Biochemist: The target is an antibiotic biosynthesis monooxygenase from a Dehalococcoidia bacterium: MFVATNKLRTKKGRGHELEERFQRRSGVEQQEGFLGFEMWKLENTFAHEEYLIVTRWESKKAHHLWTRSEAFRSAHSGPRPDFLEGHPEFGGYDVRAASAPKRSLSV

The starting binder is a nanobody: DVQLVESGGGVVQPGGSLRLSCVASGYTFSPFIMGWYRQAPGKEREKVAHIYFDGYTDYADSAKGRFTISRDESKNTVYLQMNSLRPEDTAAYYCRAKLSYYDPPYWGQGTLVTVSS

How does it sit, numbering each chain sequentially rather than by antibody convention?

Structural biologist: Its CDR3 lays Tyr101 and Tyr102 against target strand residue Asn6 and nearby aromatics, while its Asp103 pairs with target Arg80. Phe32 in CDR1 meets target Thr67, Phe72 and Phe90, and CDR2 lies along target helix residues Lys60, His64 and Arg68. Structures and outcomes alike are computed, not measured, with each effect reflecting how a prediction rates the interface.

Biochemist: Binder Pro104 rests on target Arg80. Is p.Pro104Glu a predicted improvement?

Structural biologist: No, it's on par, so the start remains the incumbent, our best design so far. Glutamate only grazes the arginine, apparently forming no useful charge pair.

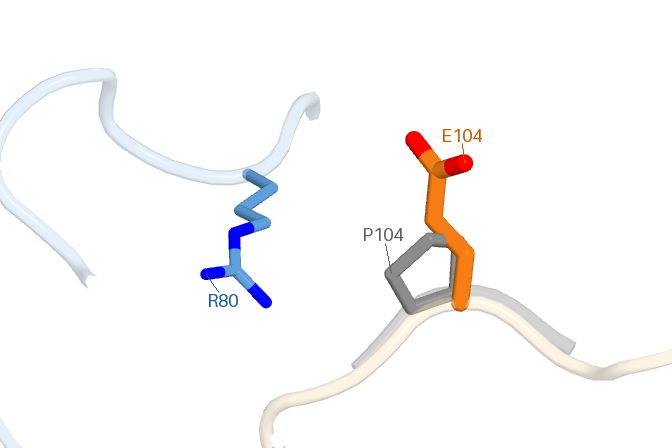
Here p.Pro104Glu sits beside target Arg80, with the old side chain gray, the new orange and the target blue. The close-ups each come from a single predicted structure, whose polar contacts are dashed; the text counts only contacts that most of the models share.

Biochemist: In p.Phe29Leu/p.Asp54Gln/p.Tyr56Lys, the old residues touch target Glu89, Lys60 and His64, respectively. Is predicted binding stronger or weaker?

Structural biologist: Much weaker, with no reliable pose. Losing an acid and adding lysine near a basic helix may hurt, but no mutation is isolated.

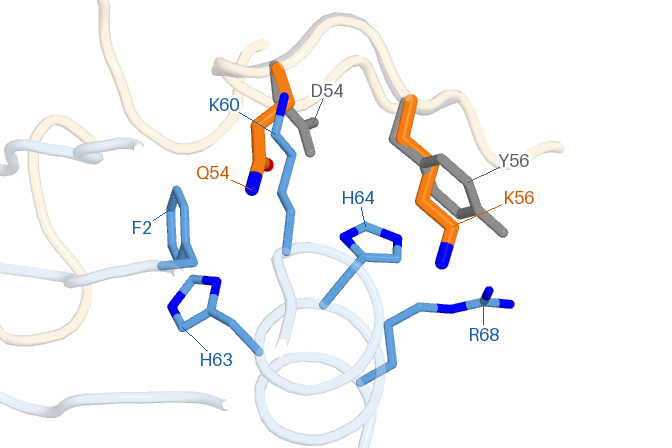
Mutations p.Asp54Gln/p.Tyr56Lys are overlaid on the incumbent's pose near target Lys60, His64 and Arg68.

Biochemist: Binder Phe53 contacts target Phe2, Phe90 and Gly92; binder Tyr101 hydrogen-bonds to target Asn6 and His63. Would p.Phe53Tyr/p.Tyr101Asn bind weaker or stronger?

Structural biologist: Stronger, the prediction says, making it the incumbent. Binder Tyr53 loses target Phe2, while binder Asn101 adds a hydrogen bond to target Asn6 and a backbone one to target His76. Those bonds may help, though either mutation could be responsible.

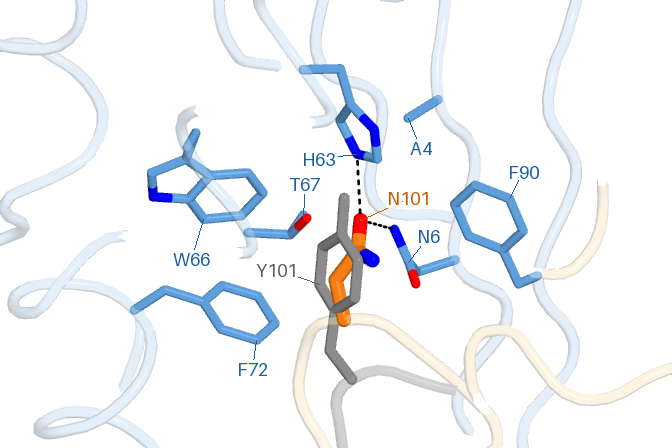
Mutation p.Tyr101Asn appears among target Asn6, His63, Trp66 and Phe72.

Biochemist: Candidate p.Tyr53Phe/p.Tyr56Asn/p.Asn101Trp changes both new residues, plus a tyrosine touching target His64 and Arg68. Does it improve on the incumbent?

Structural biologist: No, it's a large predicted step backward, without a dependable pose. Tryptophan may be too bulky where asparagine and tyrosine fit.

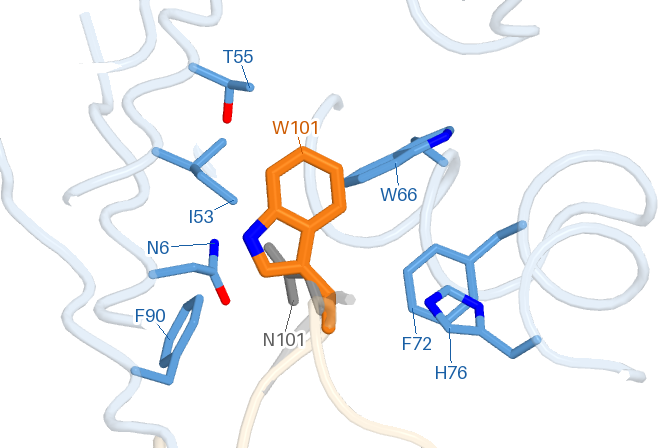
Mutation p.Asn101Trp is overlaid on the incumbent's pose near target Asn6, Trp66 and Phe72.

Biochemist: With p.Phe32Ser/p.Tyr53Leu, one ring leaves target His63, Thr67 and Phe90, and another leaves target Phe90 and Gly92. Which word fits, stronger or weaker?

Structural biologist: Weaker, by a wide predicted margin. Placement becomes uncertain, plausibly because target Phe90 loses aromatic cover.

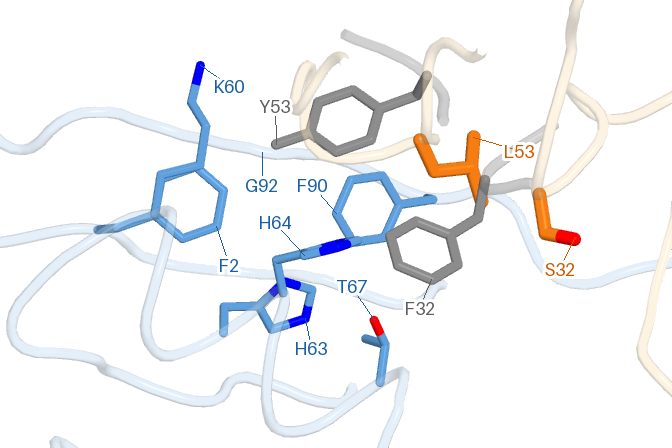
Mutations p.Phe32Ser/p.Tyr53Leu appear with target His63, Thr67 and Phe90.

Biochemist: Candidate p.Phe32Ser/p.Tyr52Ile pairs that serine with replacing a tyrosine against target His64 and Arg68. Would it bind weaker or stronger?

Structural biologist: Far weaker is the expectation, again with no trustworthy pose. The shared serine casts suspicion on losing binder Phe32, without proving it.

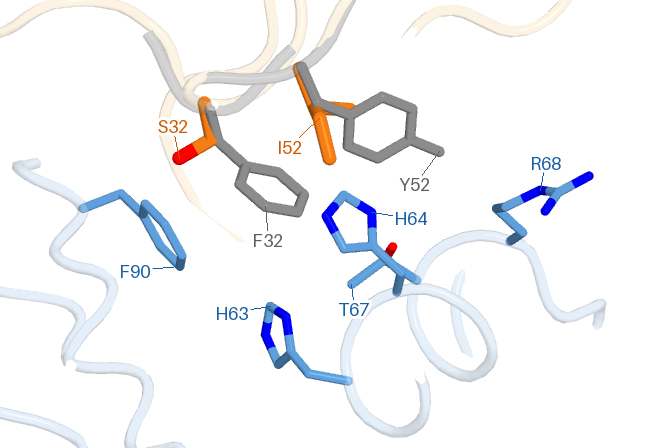
Mutations p.Phe32Ser/p.Tyr52Ile are superimposed on the incumbent's pose beside target His64, Thr67 and Phe90.

Biochemist: Binder Tyr53 meets target Phe90, binder Lys98 meets target Phe72 and His76, and binder Tyr102 meets target Asn6, Phe22, Ile53 and Trp66. Is p.Tyr53Ser/p.Lys98Arg/p.Tyr102Asp an improvement?

Structural biologist: No, predicted binding falls sharply, and no clear pose emerges. Burying aspartate among largely hydrophobic neighbours is one likely cost.

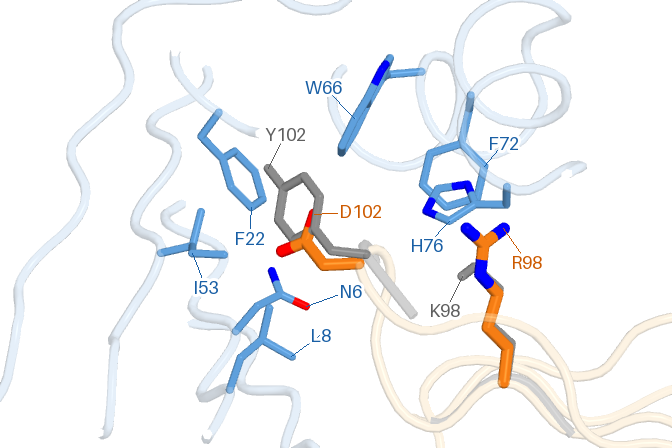
Mutations p.Lys98Arg/p.Tyr102Asp are overlaid on the incumbent's pose near target Phe22, Phe72 and His76.

Biochemist: Take p.Lys98Leu alone, replacing that lysine against target Phe72 and His76. Stronger or weaker?

Structural biologist: Stronger, as modelled, and it becomes the incumbent. Leucine keeps both partners, probably suiting their rings better than a charged side chain does. The gain comes despite CDR2 losing contacts with target Arg68.

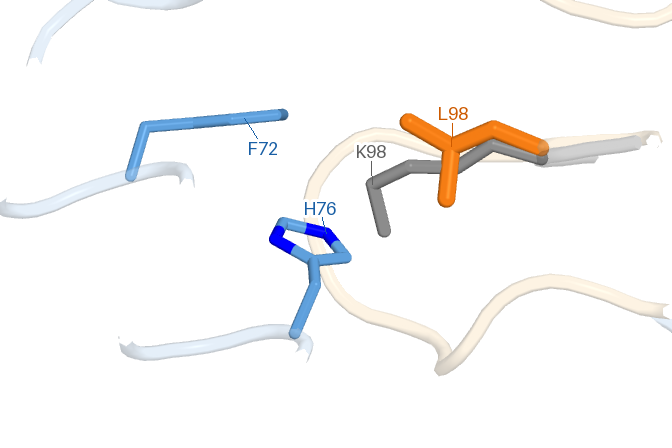
Mutation p.Lys98Leu faces target Phe72 and His76.

Biochemist: Binder Thr28 skims target His87, and binder Pro104 rests on target Arg80 and Pro81. Would p.Thr28Ile/p.Pro104Leu weaken or strengthen binding?

Structural biologist: Weaken it, by prediction. Isoleucine finds no lasting partner. Leucine reaches target His76, Ser77 and Pro79 but loses the backbone hydrogen bond to target Arg80, so proline may hold a useful loop shape.

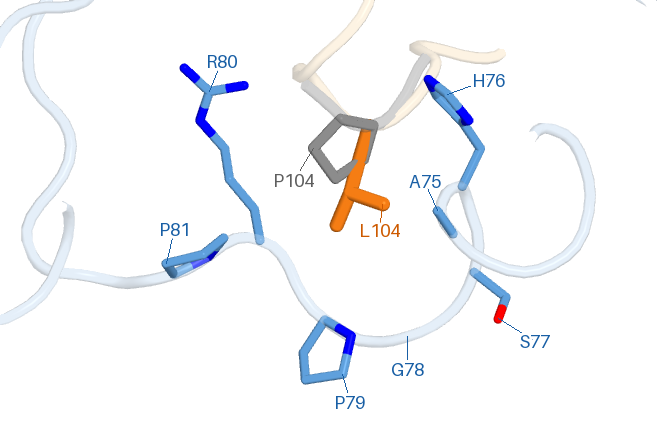
Mutation p.Pro104Leu lies beside target His76, Ser77, Pro79 and Arg80.

Biochemist: Binder Asn101 hydrogen-bonds to target Asn6, His63 and His76. Is the reversion p.Asn101Tyr an improvement?

Structural biologist: No, it's a predicted step backward. Tyrosine still packs among the aromatics but loses the bond to target His76 and some bonding to target Asn6, which may explain the drop in this background.

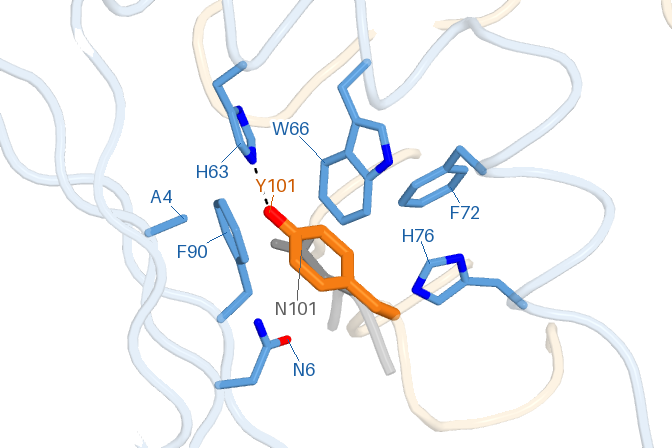
Mutation p.Asn101Tyr appears with target Asn6, His63 and His76.

Biochemist: Candidate p.Tyr27His/p.Phe29Tyr/p.Tyr102Arg alters two rings touching target His87 and the one against target Phe22 and Ile53. Stronger or weaker?

Structural biologist: Much weaker in the prediction, which cannot place it reliably. Arginine may fare poorly in that hydrophobic pocket, though the CDR1 mutations could contribute.

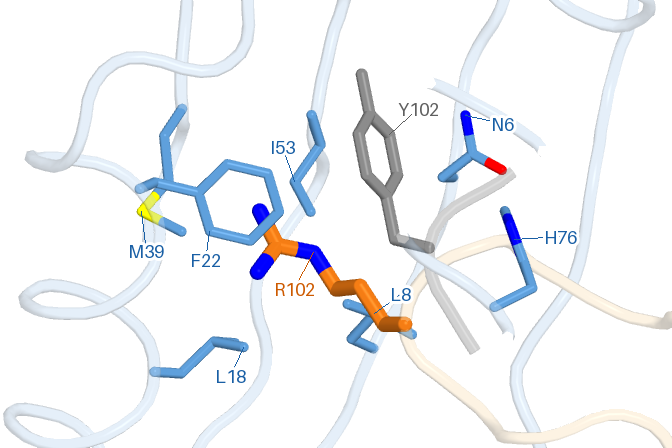
Mutation p.Tyr102Arg is overlaid on the incumbent's pose near target Leu8, Phe22 and Ile53.

Biochemist: Would p.Phe32Thr/p.Asp54Tyr/p.Tyr102Ile bind weaker or stronger? It replaces the rings on target Phe90 and Phe22, and an aspartate salt-bridged to target Lys60.

Structural biologist: Far weaker, as computed, with the pose unresolved. Several likely anchors disappear together, so the blame cannot be divided.

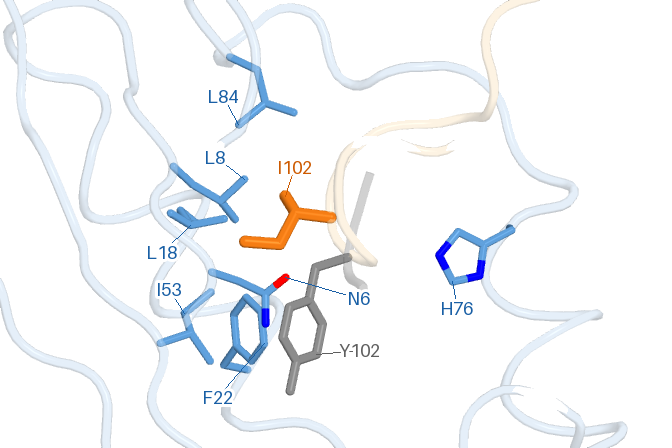
Mutation p.Tyr102Ile is superimposed on the incumbent's pose beside target Phe22 and Ile53.

Biochemist: Binder Phe29 touches target His87, Pro88 and Glu89, binder Tyr52 touches target His64, and binder Asp103 salt-bridges target Arg80. Is p.Phe29Arg/p.Tyr52Phe/p.Asp103Leu an improvement?

Structural biologist: Yes, a predicted improvement, and all three carry forward. Arginine hydrogen-bonds to the backbone of target Phe90, and phenylalanine keeps target His64. Leucine trades the salt bridge for target Leu8 and Leu84. Covering that hydrophobic patch plausibly helps, though its share is unknown.

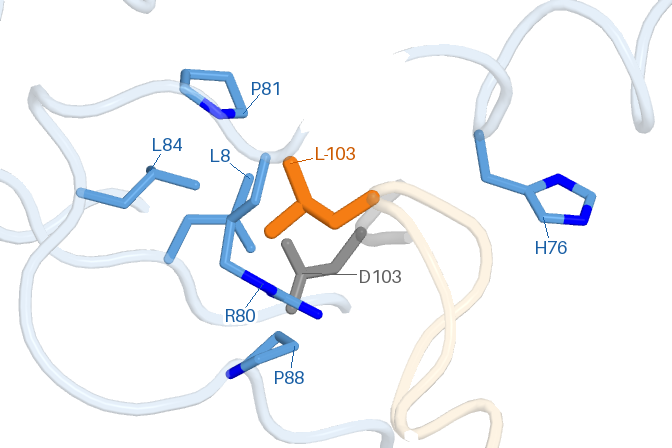
Mutation p.Asp103Leu sits among target Leu8, Arg80, Leu84 and Pro88.

Biochemist: In p.Phe52Tyr/p.Asn101Trp/p.Pro104Asp, the old residues contact target His64, Asn6 and Arg80, respectively. Stronger or weaker?

Structural biologist: Predicted to be much weaker, with no convincing pose. Tryptophan again accompanies a collapse, consistent with crowding, although losing proline may also matter.

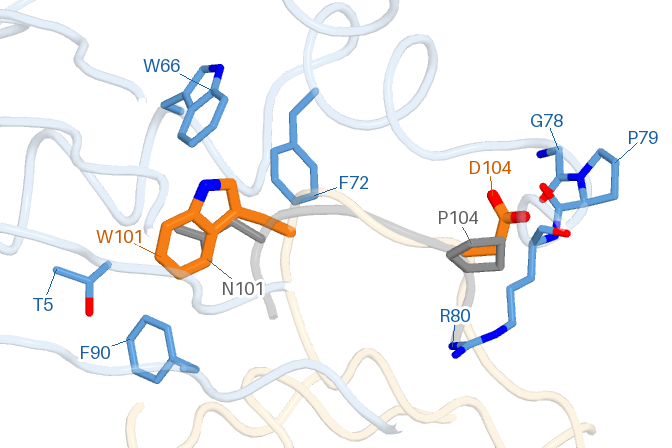
Mutations p.Asn101Trp/p.Pro104Asp appear with target Trp66, Phe72 and Arg80.

Biochemist: Candidate p.Phe32Gln/p.Tyr56Lys/p.Pro104Ile replaces residues lying on target Phe90, His64 and Arg80, respectively. Would binding weaken or strengthen?

Structural biologist: It is expected to weaken greatly, and its placement is unclear. Glutamine probably cannot replace the ring's packing, but the other mutations are suspects too.

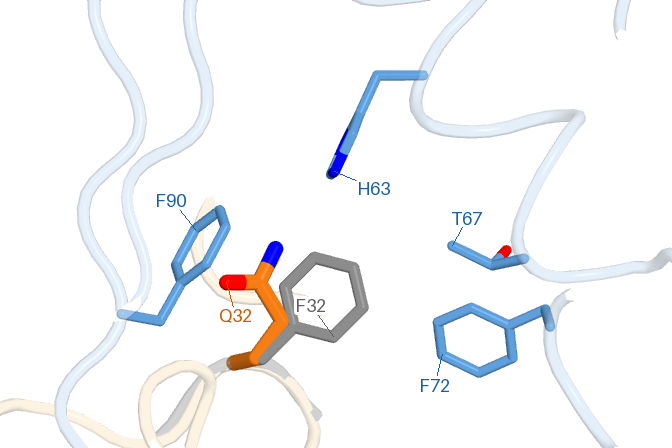
Mutation p.Phe32Gln is overlaid on the incumbent's pose near target His63, Thr67, Phe72 and Phe90.

Biochemist: Binder Asp58 forms a salt bridge with target Arg68. Does p.Asp58Asn improve things?

Structural biologist: No, it's predicted to be on par, and the incumbent stays. Asparagine makes no persistent contact, suggesting that the bridge contributes little.

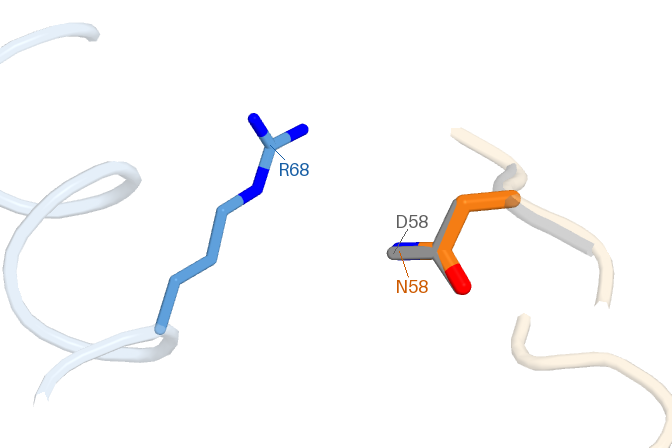
Mutation p.Asp58Asn is shown with target Arg68.

Biochemist: Binder Tyr53 leans on target Phe90. For p.Tyr53Asn, stronger or weaker?

Structural biologist: Weaker, as modelled. Asparagine still reaches that residue, but binder Phe32 loses target Phe72. The larger ring may support neighbouring packing.

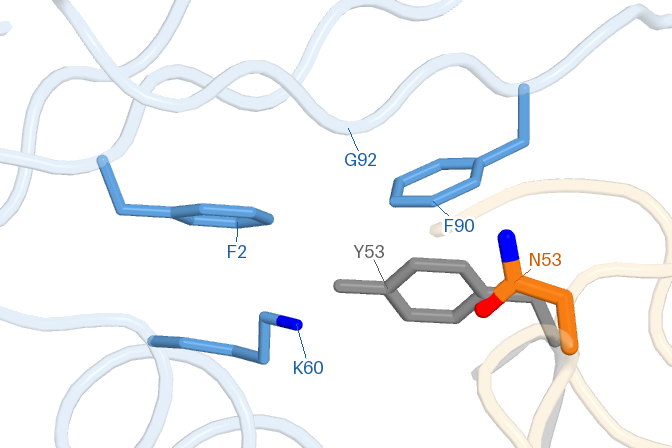
Mutation p.Tyr53Asn appears near target Phe2, Phe90 and Gly92.

Biochemist: Binder Gly26 makes a backbone hydrogen bond to target His87, which binder Thr28 brushes, and binder Asn101 bonds to target Asn6 and His63. Would p.Gly26Asp/p.Thr28Ile/p.Asn101Tyr bind weaker or stronger?

Structural biologist: Stronger, by prediction, giving a new incumbent. The new CDR1 residues hardly engage the target. Tyrosine bonds to target Asn6 and His63, and backbone to backbone with target His76. Binder Arg96 and Ser100 gain bonds to target His76 and Asn6, respectively. Since tyrosine alone loses in an earlier background, CDR3 may settle differently here, but the contacts don't reveal why.

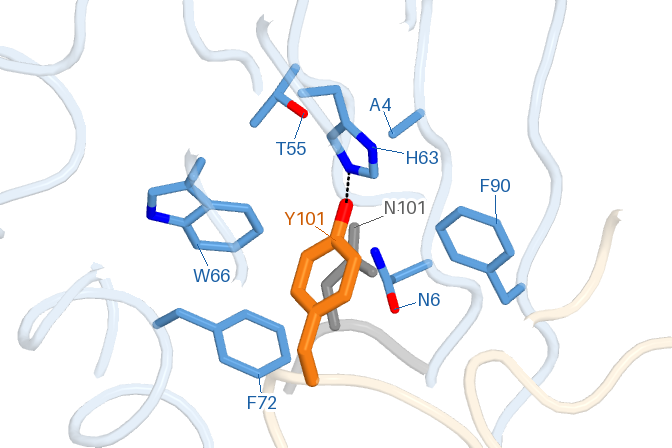
Mutation p.Asn101Tyr sits among target Asn6, His63, Trp66 and Phe90.

Biochemist: Binder Ser30 grazes target Phe90, binder Phe52 meets target His64, and binder Tyr102 meets target Asn6, Phe22 and Ile53. For p.Ser30Arg/p.Phe52Tyr/p.Tyr102Leu, stronger or weaker?

Structural biologist: Much weaker, the prediction says. The first two positions keep their contacts, but leucine misses target Phe22, and binder Arg96 and Leu98 lose target His76. The shorter side chain may underfill the pocket.

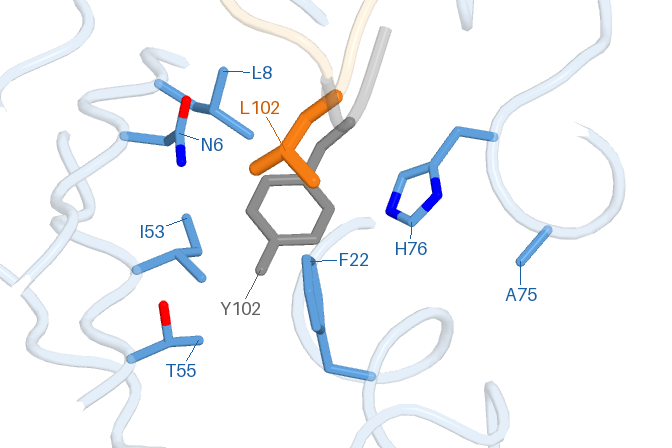
Mutation p.Tyr102Leu appears with target Asn6, Phe22 and Ile53.

Biochemist: Which design is best overall?

Structural biologist: The incumbent, predicted to bind far better than the start, with a confidently modelled interface. It carries p.Gly26Asp/p.Thr28Ile/p.Phe29Arg/p.Tyr52Phe/p.Phe53Tyr/p.Lys98Leu/p.Asp103Leu, with binder position 101 back to tyrosine: DVQLVESGGGVVQPGGSLRLSCVASDYIRSPFIMGWYRQAPGKEREKVAHIFYDGYTDYADSAKGRFTISRDESKNTVYLQMNSLRPEDTAAYYCRALLSYYLPPYWGQGTLVTVSS

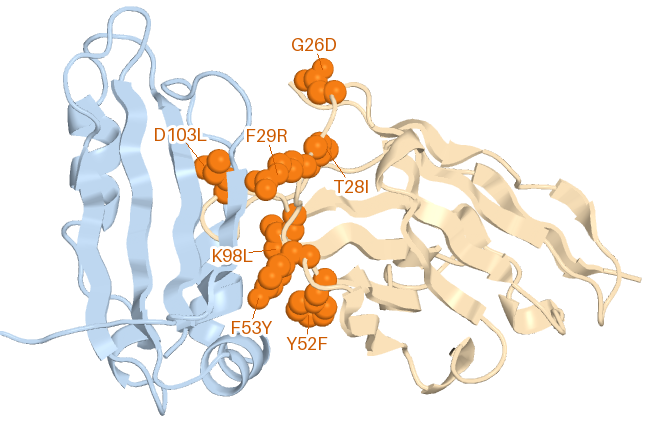
The whole complex shows the target pale blue, the binder pale orange and side chains differing from the start as orange spheres.

Biochemist: What does this target want from a binder?

Structural biologist: The predictions favor aromatic and hydrophobic packing around a few hydrogen bonds. They favor binder Phe32 and Tyr53 against target Phe90, binder Tyr102 reaching target Phe22, and leucines at binder 98 and 103 covering target Phe72 and the target's Leu8 and Leu84 patch. Binder 101 takes asparagine or tyrosine, depending on background, to bond with target Asn6 and His63. Along the helix, the best design retains CDR2 rings on target His64 and an aspartate by target Lys60, while salt bridges to target Arg68 and Arg80 appear dispensable.

They disfavor small or polar replacements at binder 32, tryptophan at 101, and charged or aliphatic residues at 102, although each of those warnings rests on candidates with several mutations.